# Mutational review of a minibinder against a DUF3768 protein

The target was a DUF3768 domain-containing protein from Alphaproteobacteria, and the sequence used may represent one domain of it.

Target sequence: MTAVLDADRVRALNDILRHTLSGGTLVLTAGVITLGRERQQVILDAVAAFDRFDSDNDPHDFGAVEVAGKRVLWKIDYHDHSGRYASPDLADTSVTRRVLTVMLAEEY

The site centred on a target strand running from T25 to T29. Around it lay H19, T20 and L21, a helical patch at A30, I33 and T34, and a helix face extending from R37 to A49. The binder was an 82-residue minibinder.

Starting binder sequence: NYLKNIVLQGEILSPEGKILLVMIKKAGNNVLYGYTELEELEKTKGKVILKHYDELDDEEKKYIEKFIEEYKDEVEEFLKEN

Modelled complex:
Amino acid sequence: MTAVLDADRVRALNDILRHTLSGGTLVLTAGVITLGRERQQVILDAVAAFDRFDSDNDPHDFGAVEVAGKRVLWKIDYHDHSGRYASPDLADTSVTRRVLTVMLAEEY
Amino acid sequence: NYLKNIVLQGEILSPEGKILLVMIKKAGNNVLYGYTELEELEKTKGKVILKHYDELDDEEKKYIEKFIEEYKDEVEEFLKEN
């Protein structure tokens, strides 16, 4: 019961961050920034709209999309609030910093 | 299912003499702020870390507030946009 609820909670928190920018920070890499505002907006909308996950158990914390003439990767990383260590409990926002990074595949 | 993403950006001169690229990103009522040194971005070493306003430290707020004041009309219009 608890493990299943934790997995569902992790997915929901990741979706909230990706869909609404709530509950974490956003990182844009140089490749994305240098494309300019218009393509940045298109890329971010494509990342928010992404729905091609592999299974019902997918945590929704990584994906790739072809958009704005680029292959774009996005991922969510989890740290403790110091930022130095991995989060001890991904489902607990009181001990987790979520970071959504959007980058070009060529920068990975 | 998701909120439309909008970006405002521009350059300011920091008190230390660096050109900073400042960004504001908005999705609905969620507004994130960040900056990077333009020189670092041109060398493809830069990235912008965007945070909610209350997560910015005093130094970050200094640069963000300078941008908001310098681009006041644009920022006001941007924050009204949905």

All structures were computed, and every effect reported here reflects a prediction about the interface rather than a measurement.

1. Introducing Y2R into the binder decreased its predicted affinity for the target. In the binder's N-terminal loop, Y2 had rested against target H19, D45, A48 and A49, whereas arginine found no stable contact. Binder V7 also lost its packing and backbone hydrogen bond with target Q41. In this background, an aromatic ring seemed to cover the alanine patch better than a flexible, charged side chain.

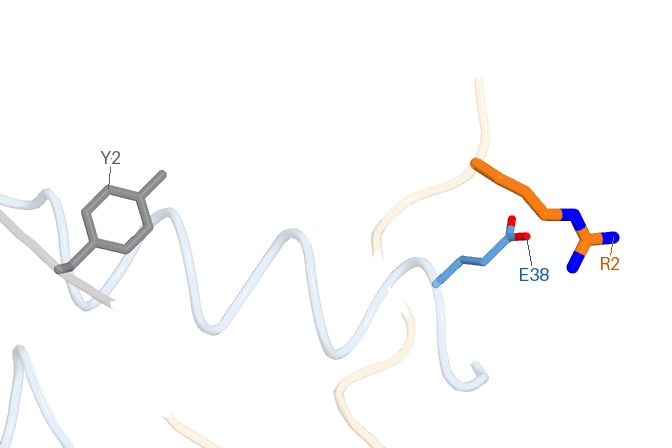
Y2R near target E38, with the old binder laid onto the new pose; close-ups show the old side chain in gray, the new one in orange and target residues in blue. Each close-up shows one of several predicted models, with close polar atoms joined by dashes; some don't hold up in repeat predictions, and the text doesn't count them.

2. The N5R/N30T mutant was predicted to bind the target far worse. Binder loop residue N5 had touched target L44 and formed two hydrogen bonds with D45. Arginine kept only the backbone bond of that pair, while reaching target L21 and the backbone of R18 and H19. On binder strand 3, T30 preserved the bond to the target T20 backbone and added contact with L21. Binder V7 lost its bond to target Q41. Losing the short asparagine link to D45 may have mattered, but neither mutation was tested alone.

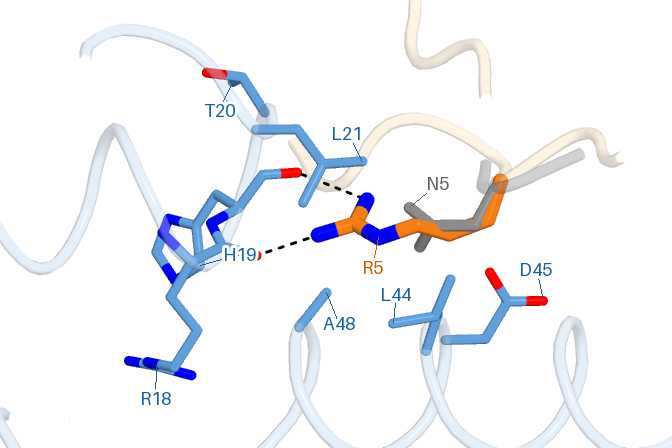
N5R with target R18, H19, T20, L21, L44, D45 and A48.

3. When V7K was introduced into the parent sequence, still the starting design, modelled binding was greatly weakened. V7, on binder strand 1, had lain against target R37 and Q41 and hydrogen-bonded to both through its backbone. The mutant could not be placed reliably on the target. Lysine plausibly removed a compact, strand-favoring side chain while bringing positive charge close to target R37.

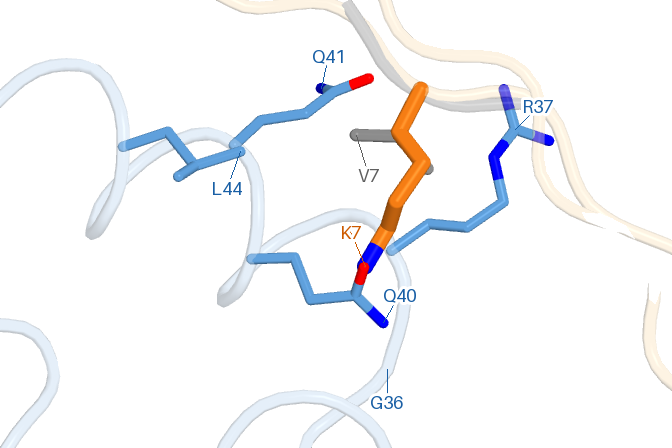
V7K laid onto the parent's pose, with target G36, R37, Q40, Q41 and L44.

4. For the L41G mutant, the predicted strength of binding persisted. L41, in binder helix 1, had covered target A30 and I33, and glycine made no lasting contact. Binder M23 also lost target I33, and the backbone bonds from binder G46 to target A30 and from binder V7 to target Q41 disappeared. Binder T44 gained contact with target I33, perhaps compensating in part, but the contacts did not fully explain the tolerance. The parent sequence kept L41.

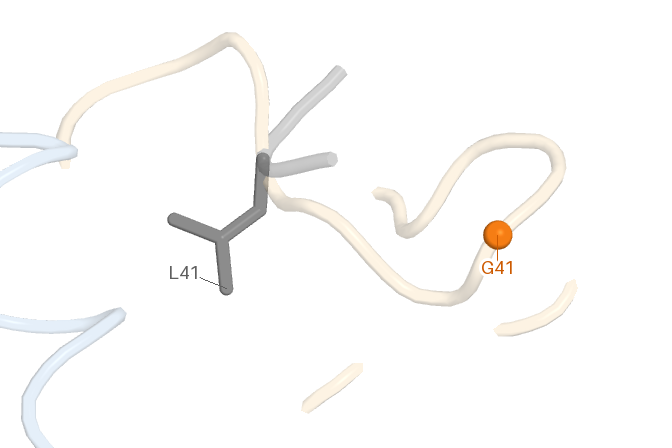
L41G, with the old binder laid onto the new pose and no target residue near enough to draw.

5. Introducing L50Y into the binder sharply decreased its computed affinity. On binder strand 4, L50 had paired backbone to backbone with target L26 and set its side chain against L26 and L28. No dependable binding arrangement emerged for the mutant. The larger, hydroxyl-bearing ring probably fitted poorly against these leucines and may have disturbed the strand pairing.

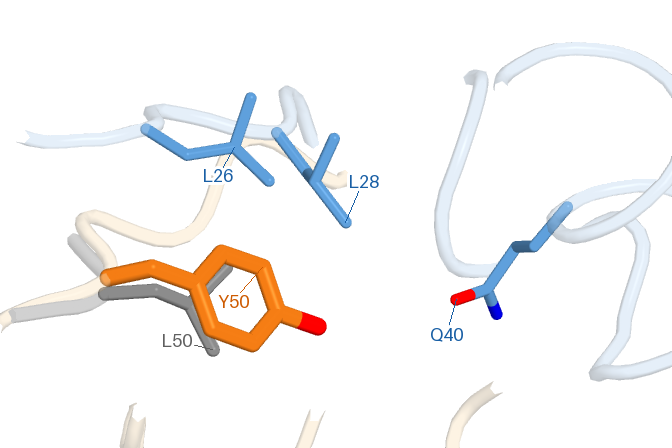
L50Y laid onto the parent's pose, with target L26, L28 and Q40.

6. The Q9F mutant was predicted to bind the target much worse. Q9, on binder strand 1, had leaned on target R37 and hydrogen-bonded to Q40. With phenylalanine, the binder's position became uncertain. The ring could not supply that hydrogen bond, suggesting that this polar part of the site suited an amide better than hydrophobic bulk.

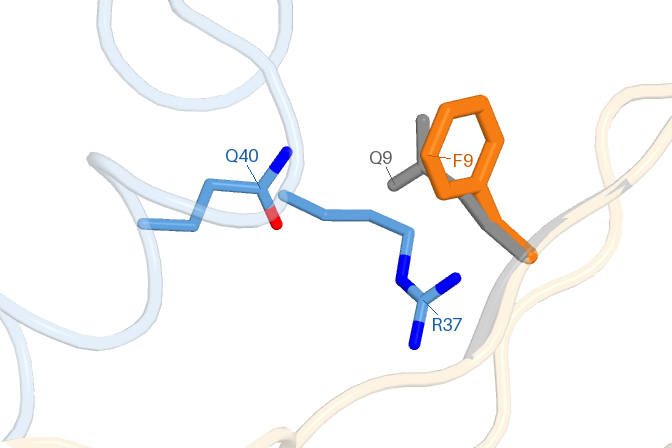
Q9F laid onto the parent's pose, with target R37 and Q40.

7. When T44G was introduced into the parent sequence, predicted binding improved. This binder loop position only grazed target A30 both before and after, so direct contacts did not explain the gain. Glycine allows backbone angles that threonine resists and may have eased the turn into strand 4. T44G was carried forward.

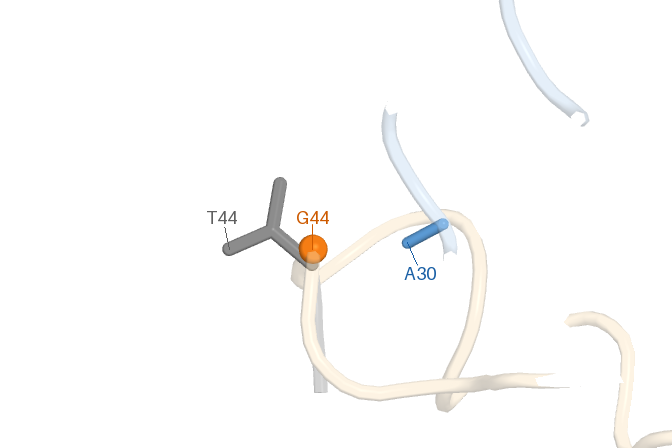
T44G with target A30.

8. For the A27I mutant, the modelled strength of binding shrank. A27, on binder strand 2, had contacted target L21, and isoleucine reached T20 as well. However, binder Y2 lost its contacts with target H19, A48 and A49. The extra bulk may have displaced the N-terminal loop, costing more than the local contact gained.

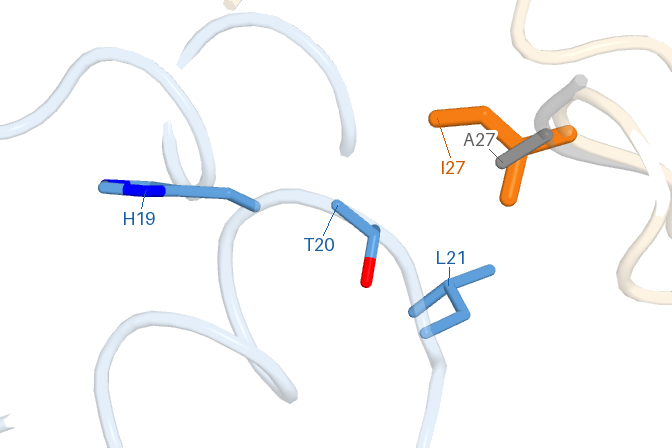
A27I with target H19, T20 and L21.

9. Introducing A27V into the binder left its predicted affinity essentially unchanged. Like isoleucine, valine added target T20 to the L21 contact. Binder Y2 kept its contacts this time, although binder L3 lost its backbone bond to target H19 and its packing against T20. One carbon smaller than isoleucine, valine apparently disturbed the loop less. The parent sequence kept alanine.

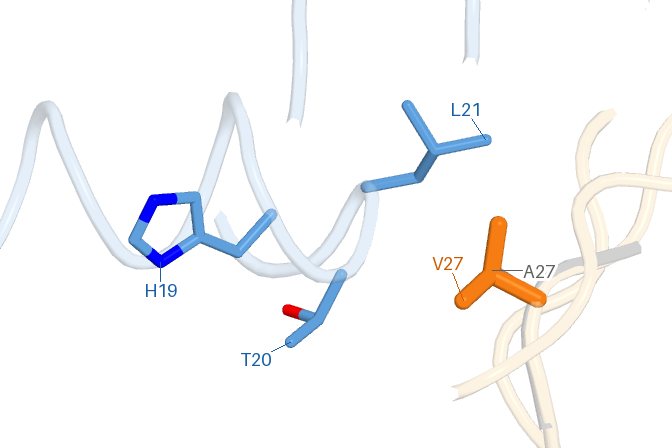
A27V with target H19, T20 and L21.

10. The L50N mutant was expected to bind the target far worse. Binder L50 had joined strand 4 to target L26 and L28, but the asparagine version yielded no trustworthy complex. Asparagine is close to leucine in size, yet polar and less suited to strands. Together with L50Y, this suggested that the position needed both hydrophobic character and the appropriate shape.

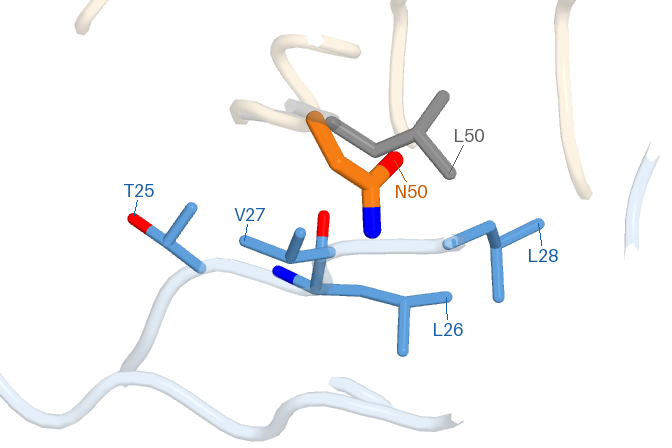
L50N laid onto the parent's pose, with target T25, L26, V27 and L28.

11. When H52P was introduced into the parent sequence, computed binding improved. H52, in the binder loop after strand 4, had hydrogen-bonded to the backbone of target L21, while proline merely brushed target G24. The contacts offered no reason for the gain, though proline may have stiffened the exit from the paired strand. H52P joined T44G in the parent sequence.

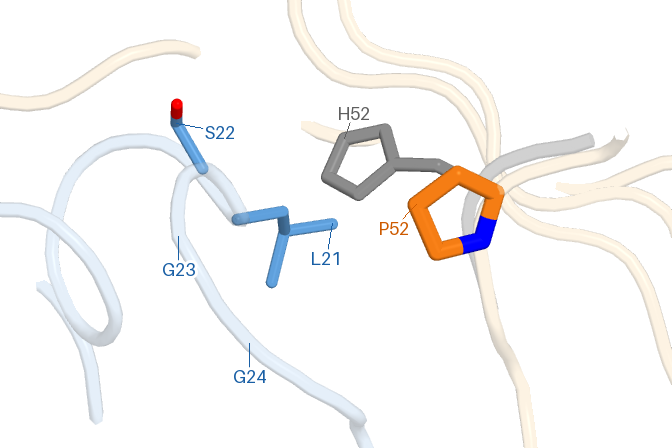
H52P with target L21, S22, G23 and G24.

12. For the K25V/I49V mutant, the predicted strength of binding grew. On binder strand 2, K25 had contacted target L21 and L44 and hydrogen-bonded to Q40, whereas valine sat against target L21 and L26. On strand 4, V49 touched target V27 just as isoleucine had. Binder A27 gained target T20, and a backbone bond to target Q41 passed from binder N5 to V7. Removing a charge from among leucines may have helped, but the two mutations were not separated. Both were carried forward.

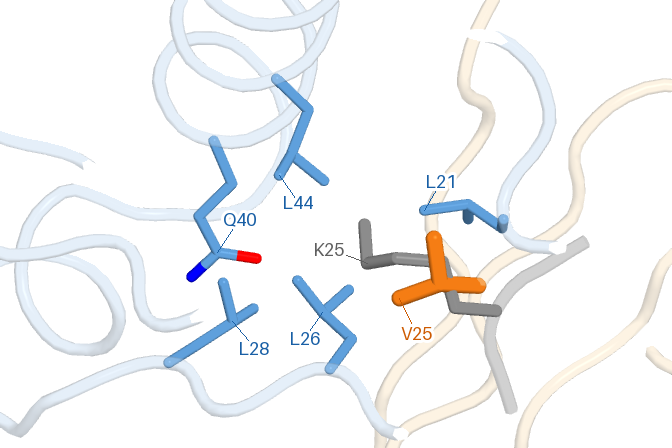
K25V with target L21, L26, L28, Q40 and L44.

13. Introducing E55M into the binder left its modelled affinity about the same. Binder loop residue E55 had only skimmed target T25, and methionine held no consistent contact, although binder K51 now packed against T25. The position seemed too peripheral to benefit from a hydrophobic side chain, and the mutation was not kept.

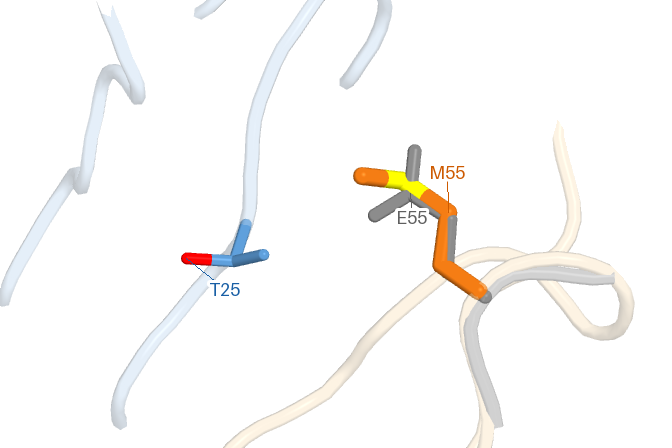
E55M with target T25.

14. The Y2R/E55F mutant was predicted to bind about as well as the parent sequence. In the N-terminal loop, R2 retained target A48 and A49 but gave up H19 and D45, while F55 lost the marginal loop contact with target T25. Binder L3 lost its bond to target H19, and binder V25 lost target L21. Y2R alone had been unfavorable in the starting design, so either the accumulated mutations or E55F may have cushioned it. Neither mutation was retained.

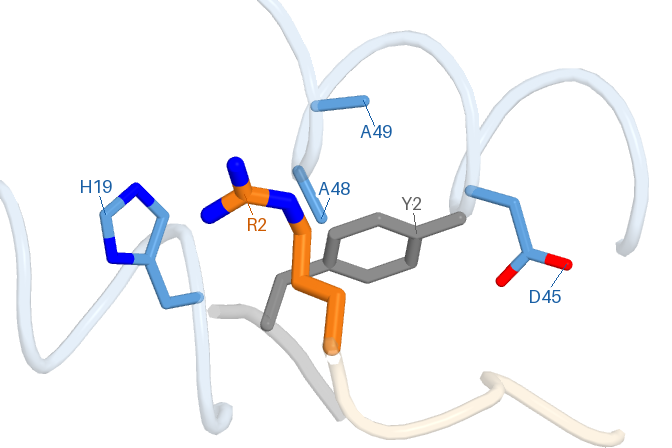
Y2R with target H19, D45, A48 and A49.

15. When V25A was introduced into the parent sequence, predicted binding was essentially unchanged. Alanine on binder strand 2 scarcely reached target L21 and L26, which valine had covered, and binder I6 gained contact with target Q41. Close packing at this position therefore seemed dispensable. The parent sequence kept V25.

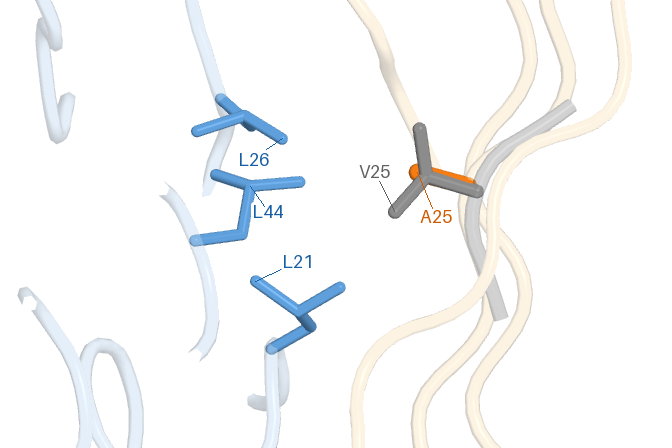
V25A with target L21, L26 and L44.

16. For the L3N mutant, the computed strength of binding held steady. Binder loop residue L3 had made a backbone bond with target H19 and rested on T20, whereas asparagine made only glancing contact with target D45. Binder Y2 lost target D45, and binder V25 lost target L21. These contacts appeared to contribute little in this background, and the parent sequence stayed as it was.

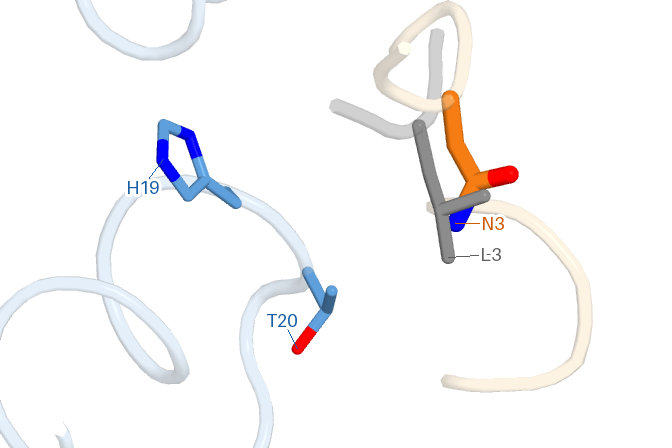
L3N with target H19 and T20.

17. Introducing K47L into the binder left its predicted affinity about the same. K47, on binder strand 4, had lain against target V27, and leucine kept that contact while adding T29. The aliphatic part of lysine probably supplied enough packing already, and the mutation was not carried forward.

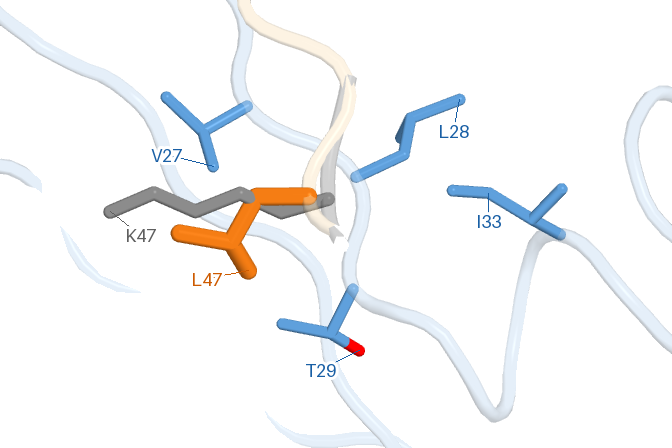
K47L with target V27, L28, T29 and I33.

The best design overall was mutant 12, which carried K25V, T44G, I49V and H52P. Its interface was modelled with confidence, and it was predicted to bind far better than the starting design.

Final binder sequence: NYLKNIVLQGEILSPEGKILLVMIVKAGNNVLYGYTELEELEKGKGKVVLKPYDELDDEEKKYIEKFIEEYKDEVEEFLKEN

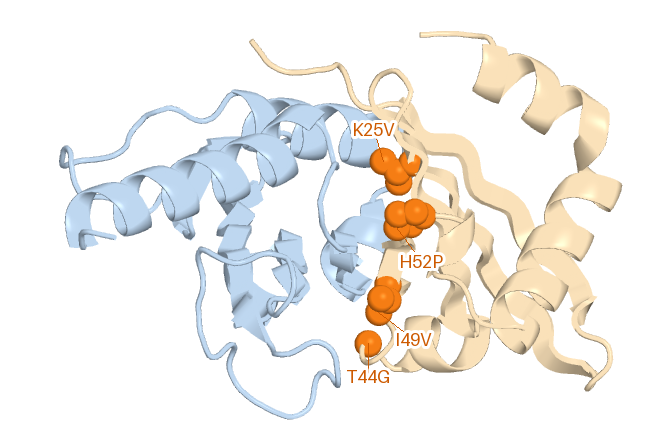
The whole final complex, with the target in pale blue, the binder in pale orange and side chains that differ from the start as orange spheres.

The predictions favored a binder that paired with the target strand, through backbone bonds from binder G46, V48 and L50 to target A30, L28 and L26, respectively. The clearest side-chain preferences were for leucine at binder position 50 against target L26 and L28, compact valine at 7 against target R37 and Q41, and hydrogen-bonding glutamine at 9 beside target Q40. Binder N5 and N30 were best left in place, although they were tested only together.

Elsewhere on the binder, the predictions favored glycine at 44 and proline at 52 in the loops flanking strand 4, a small residue at 27, and valine or alanine at 25 alongside V49. Tyrosine was the safer choice at 2, while positions 3, 41, 47 and 55 tolerated the mutations tried without benefiting. The choices predicted to be worth avoiding were tyrosine or asparagine at 50, lysine at 7, phenylalanine at 9, isoleucine at 27 and the N5R/N30T pair.